The target is the transcriptional regulator MraZ from Pseudomonadota.

Target sequence: MFRGVNTLSLDSKGRMAIPTRYRDQLARSCNGQMVLTVNALDSDHCLLLYPQPEWEEIERKIMKLSSFNKQTRKLQRMLVGHATECEMDGNGRILLPPPLREFSGLNKEVVLIGQGNKFEIWDDGMWNTRRGEWLKDEGTGDDKLPPDLESLSL

Starting minibinder sequence: MSEETEEGIEEFGKLFIVEMRKNPLDRRALRQFIRLYKDPEFREIMAENIPQALAVAKAALRDDPYTAGFILKFLFVSLKGRLEERRAQ

The two are predicted to dock like this:
């Protein structure tokens, strides 16, 4: 289980050093083998970074969805089509390919966020803007459930 | 719409809300869902897909709780895309 927010810099080749506190778990769980893809599921254009076994399970599930519609296939192509295998090198770095950096608007300063079974990689400026919105939203508390869904509240 | 279909839509909605509440960054998706849940056209799209959508959601929750949120969000975005396509015609 990955946790924490890390502000990092990309090197001149677009490599990012994985923080040392995650490296033992990544070595044990996936031998440093990971998959990088785009967040195609919302307007937050960040990258998603999974240990390879976790991504393979997600990919298997979404690729078996057979019947919804043309938009399902479009999402599959976005998520799987941008999926790039990456391996943590001997210095604990991974390469972020230029097309993925372009999608996510990454500059030199990035934020790596542990999110349970995956990481997210954000441009630092974009993250700070989104965090500001997030903190404001948390203070308002204005989410109203539809009446027939209110029974789920414990 | 049949009672069984209505119950399925309600069950999917409850599962979706529980999963999206686990991550503050999913709050925008949660709000979009709550808004669309009341929309008659979106209800029709859900009704057309609910047997499969609910089966997939339940399977995801049983198999790997860590991927369930991703799968539920994937299903929602797919259904929302169907609505947008219908409205563009």
């Amino acid at each position: 289980m990955f946790r924490g927010v890390n502000t990092l810099s990309l090197d001149s080749k677009g490599r990012m050093a994985i923080p040392t506190r995650y490296r033992d778990q990544l070595a044990r769980s996936c031998n440093g083998q990971m998959v990088l893809t785009v967040n195609a599921l919302d307007s937050d254009h960040c990258l998603l970074l999974y240990p390879q076994p976790e991504w393979e399970e997600i990919e298997r599930k979404i690729m078996k969805l057979s019947s919804f519609n043309k938009q399902t296939r479009k999402l599959q192509r976005m998520l799987v089509g941008h999926a790039t295998e990456c391996e943590m090198d001997g210095n604990g770095r991974i390469l972020l390919p230029p097309p993925l950096r372009e999608f996510s608007g990454l500059n030199k300063e990035v934020v790596l966020i542990g999110q349970g079974n995956k990481f997210e990689i954000w441009d630092d400026g974009m993250w700070n803007t989104r965090r500001g919105e997030w903190l404001k939203d948390e203070g308002t508390g204005d989410d109203k459930l539809p009446p027939d869904l209110e029974s789920l509240s414990l | 719409m049949s009672e069984e279909t209505e119950e399925g839509i309600e069950e999917f909605g409850k599962l979706f809300i529980v999963e999206m509440r686990k991550n503050p960054l999913d709050r925008r998706a949660l709000r979009q869902f709550i808004r669309l849940y009341k929309d008659p056209e979106f209800r029709e799209i859900m009704a057309e897909n609910i047997p499969q959508a609910l089966a997939v959601a339940k399977a995801a929750l049983r198999d790997d709780p860590y991927t369930a949120g991703f799968i539920l969000k994937f299903l929602f975005v797919s259904l929302k895309g169907r609505l947008e396509e219908r409205r563009a015609q």

All structures and binding effects here are computed predictions that experiments would have to confirm.

## Mutant 1

What does p.Thr67Ser, in the binder's helix 4, do to predicted binding?

It makes no real difference, so the starting design remains the parent, the best design so far. Serine still meets target Ile58 and hydrogen-bonds to target Asn117 in place of Lys61, suggesting that threonine's methyl group is dispensable.

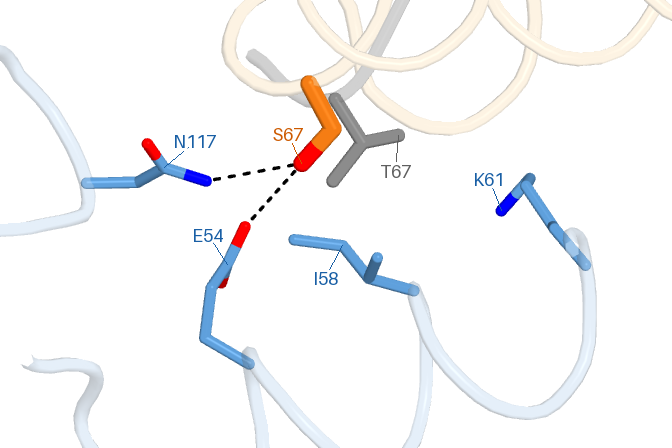
The p.Thr67Ser site, with the old side chain gray, the new one orange, and target Glu54, Ile58, Lys61 and Asn117 blue. Throughout, dashed lines are the polar contacts of just the one model drawn; a bond that most other predictions lack is treated as absent in the text.

## Mutant 2

How does the binder fare with p.Pro24Asp and p.Arg27Lys in helix 2, plus p.Asp63Ala in helix 3?

It ties with the parent, which stays. Position 24 loses its contact with target Trp134, position 27 gives up a salt bridge to target Asp143, and position 63 remains peripheral. The lost contacts appear to matter little, at least in this combination.

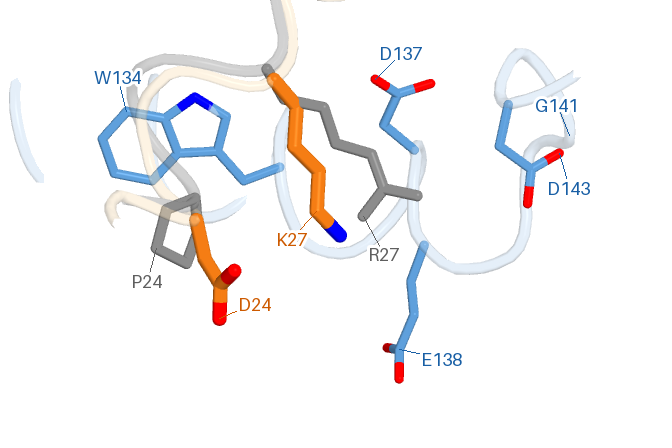
Replacements p.Arg27Lys and p.Pro24Asp, with target Trp134, Asp137 and Asp143.

## Mutant 3

What follows when p.Lys14Arg and p.Arg21Lys, in helix 1, accompany p.Thr67Ser?

Predicted binding holds level, and nothing is carried forward. Binder Arg14 keeps target Leu152 but loses Leu149, Lys21 only grazes target Leu145, and Ser67 retains target Ile58. Every charge is preserved, which may help explain the tolerance.

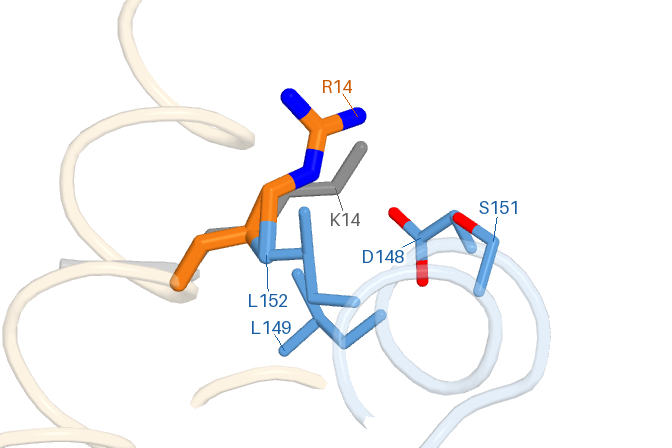
Replacement p.Lys14Arg near target Asp148, Leu149, Ser151 and Leu152.

## Mutant 4

What is the effect of p.Val56Tyr in helix 3 with p.Ile71Gln and p.Lys73His in helix 4?

The result is a large predicted loss, and the parent stands. Binder His73 still touches target Leu41 but lacks lysine's salt bridge to target Asp42. Binder Gln71 stays against target Lys61, and the bulkier Tyr56 adds a hydrogen bond to that lysine's backbone. Losing the charge pair to a shorter, mostly neutral histidine is a plausible cause, but no replacement is tested alone.

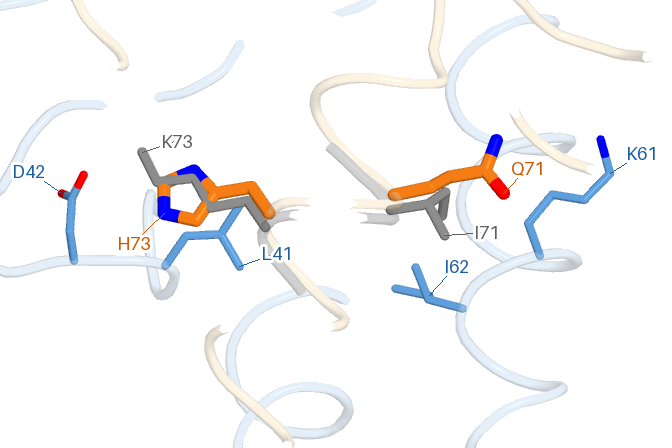
Replacements p.Lys73His and p.Ile71Gln, with target Leu41, Asp42, Lys61 and Ile62.

## Mutant 5

How does p.Asp64Asn, in the loop before helix 4, compare with the parent?

It is superior by the score and becomes the parent. The binder's aspartate sits near target Glu54, negative against negative. Asparagine is similar in size but neutral, and its amide hydrogen-bonds to target Glu54 and Glu57. The predicted gain probably comes from exchanging repulsion for a hydrogen-bond donor.

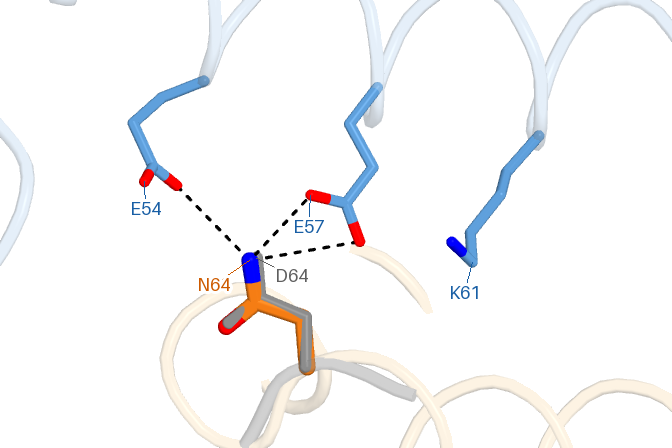
Replacement p.Asp64Asn beside target Glu54, Glu57 and Lys61.

## Mutant 6

What comes of p.Ala59Glu in helix 3 together with p.Leu75Ile and p.Arg82Ala in helix 4?

They bring a predicted gain, and all are carried forward. Where alanine has no lasting contact, binder Glu59 lies against target Lys61 and forms a salt bridge with target Lys64. Binder Ile75 keeps target Leu65 but leaves Phe68, and Ala82 meets target Asn69. Binder Gln52 also gains hydrogen bonds to target Ser67 and the Lys64 backbone. The new charge pair is an attractive explanation, though the credit belongs to the set.

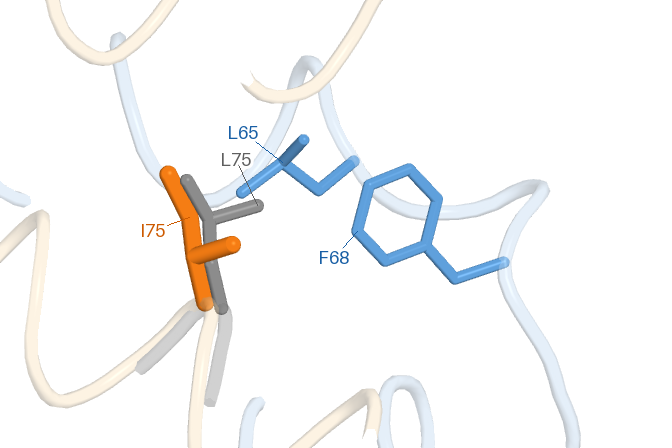
Replacement p.Leu75Ile with target Leu65 and Phe68.

## Mutant 7

Does p.Leu25Asn, in helix 2, alter predicted binding?

Not appreciably, so leucine stays. It rests against target Trp127 and Trp134, whereas asparagine keeps Trp134 and hydrogen-bonds to target Glu120. The polar contact may offset the lost hydrophobic one.

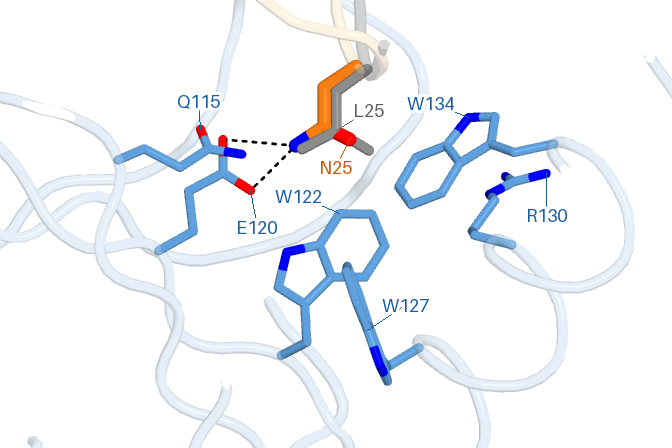
Replacement p.Leu25Asn among target Glu120, Trp127, Arg130 and Trp134.

## Mutant 8

What happens with p.Tyr66Asp, early in helix 4?

The mutant is level by the score and is set aside. Aspartate retains target Asn117 and loses Gly116, so the aromatic ring seems to contribute little against this target loop.

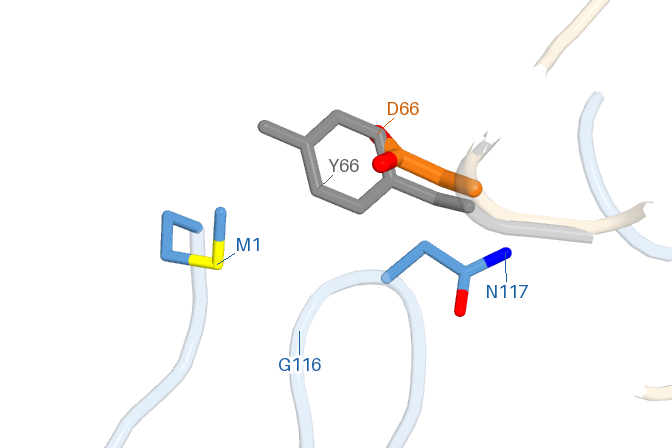
Replacement p.Tyr66Asp near target Met1, Gly116 and Asn117.

## Mutant 9

Where does p.Leu79Trp, farther along helix 4, leave the design?

It gives a predicted gain and makes a new parent. Both side chains contact target Phe68, but tryptophan's broad aromatic ring may cover it better. Neighbors shift too: binder Ile75 regains target Phe68 and binder Val56 reaches target Lys61, while some contacts lapse, including binder Phe70 with target Leu48.

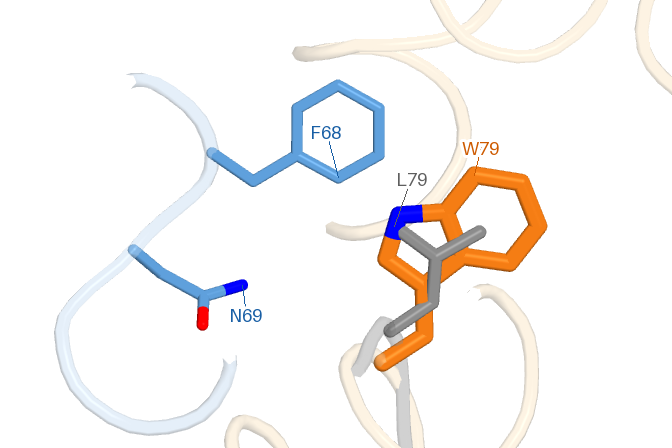
Replacement p.Leu79Trp beside target Phe68 and Asn69.

## Mutant 10

How does the design respond to p.Ile71Val in helix 4?

Neither gain nor loss is predicted, and isoleucine is kept. Valine, also branched and hydrophobic, still reaches target Lys61, so the extra carbon appears unnecessary.

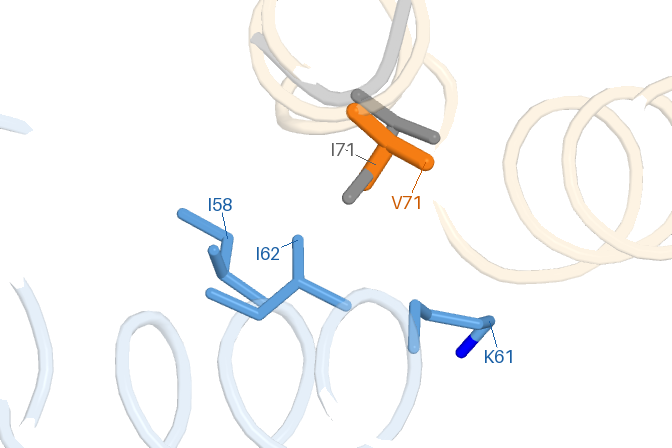
Replacement p.Ile71Val with target Ile58, Lys61 and Ile62.

## Mutant 11

What results from p.Arg21Glu in helix 1 combined with p.Tyr66His and p.Glu85Leu in helix 4?

The mutant matches the parent by the score and is not adopted. Binder position 21 remains marginal, and His66 keeps target Met1 and Asn117. Binder Leu85 forfeits a salt bridge to target Lys70 and a hydrogen bond to target Gln71. A new salt bridge from binder Arg27 to target Glu138 may compensate.

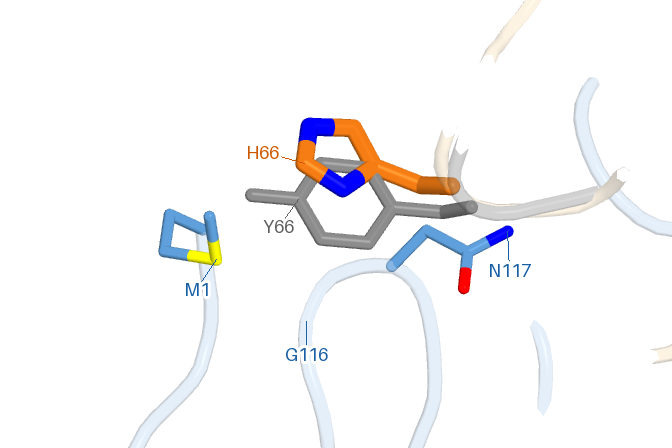
Replacement p.Tyr66His near target Met1, Gly116 and Asn117.

## Mutant 12

What does p.Arg28Lys do in helix 2?

Predicted binding is essentially unchanged, and the parent stays. Lysine keeps the hydrogen bond to target Ser43 but loses salt bridges to target Asp44 and Glu133. It also escapes the nearby positive charge of target Arg130, so the effects may cancel.

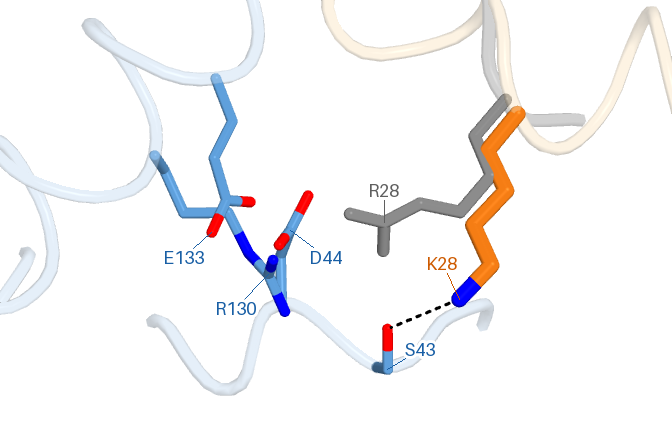
Replacement p.Arg28Lys among target Ser43, Asp44, Arg130 and Glu133.

## Mutant 13

And what about p.Arg31Lys, one helical turn along?

This is a draw by the score, so arginine remains. Lysine preserves the salt bridge to target Asp137 and touches target Asp143 without pairing with it. A positive charge of either kind may suffice at this acidic patch.

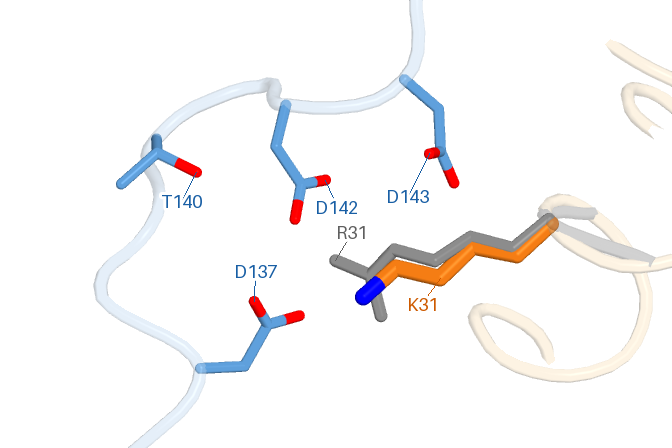
Replacement p.Arg31Lys with target Asp137, Thr140, Asp142 and Asp143.

## Mutant 14

How does p.Ile75Val, in the binder's helix 4, turn out?

No clear change is predicted, and the parent is retained. The shorter valine loses target Leu65 but holds target Phe68, which is apparently enough here.

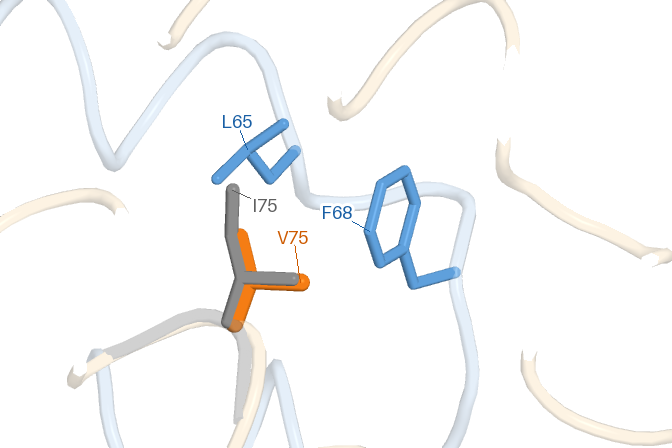
Replacement p.Ile75Val beside target Leu65 and Phe68.

## Mutant 15

What is the outcome of p.Phe70His, p.Phe74Asp and p.Glu85Asp, all in helix 4?

The mutant is far inferior by the score and is dropped. Binder Phe74 nestles among target Leu41, Ile62, Leu65, Thr72, Leu75, Gln76 and Leu79, of which aspartate keeps only Leu75. Binder His70 hydrogen-bonds to target Tyr50 but loses target Leu41 and Leu79, and Asp85 lacks the salt bridge to target Lys70. Placing a charge in a hydrophobic pocket is probably the main cost, although the replacements are not separated.

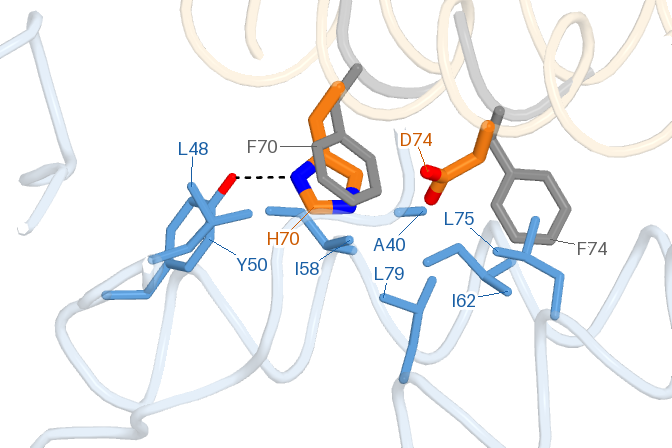
Replacements p.Phe74Asp and p.Phe70His, with target Tyr50, Ile58, Ile62, Leu75 and Leu79.

## The overall best

Mutant 9 is the best design, far superior to the start by the score, and its interface is predicted with confidence. It carries p.Ala59Glu, p.Asp64Asn, p.Leu75Ile, p.Leu79Trp and p.Arg82Ala.

Final sequence: MSEETEEGIEEFGKLFIVEMRKNPLDRRALRQFIRLYKDPEFREIMAENIPQALAVAKEALRDNPYTAGFILKFIFVSWKGALEERRAQ

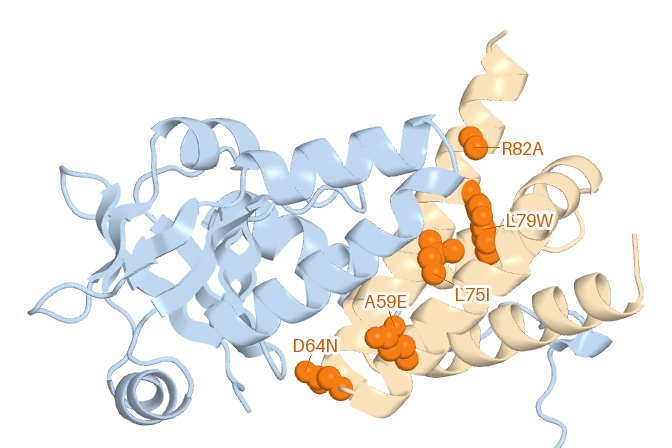
The final complex, with the target pale blue, the binder pale orange, and side chains that differ from the start as orange spheres.

## What MraZ wants from a binder

The predictions favor a hydrophobic face on binder helix 4. Its Phe70 and Phe74 occupy the surface around target Leu41, Ile58, Ile62 and Leu79, and tryptophan is preferred to leucine at binder position 79, against target Phe68. Isoleucine and valine serve about equally at binder positions 71 and 75.

Around this core, the models favor complementary polar groups: a neutral hydrogen-bond donor at binder position 64 near target Glu54 and, judging only from combined replacements, Glu59 facing target Lys64 and Lys73 facing target Asp42. Binder positions 28 and 31 each accept arginine or lysine, while 25, 66 and 67 tolerate the alternatives tried.

The predictions argue against an acid at binder position 64. With less certainty about the individual causes, they also disfavor polar or charged residues at 70 and 74, and the combination of a bulky residue at 56, a polar one at 71 and the loss of lysine at 73.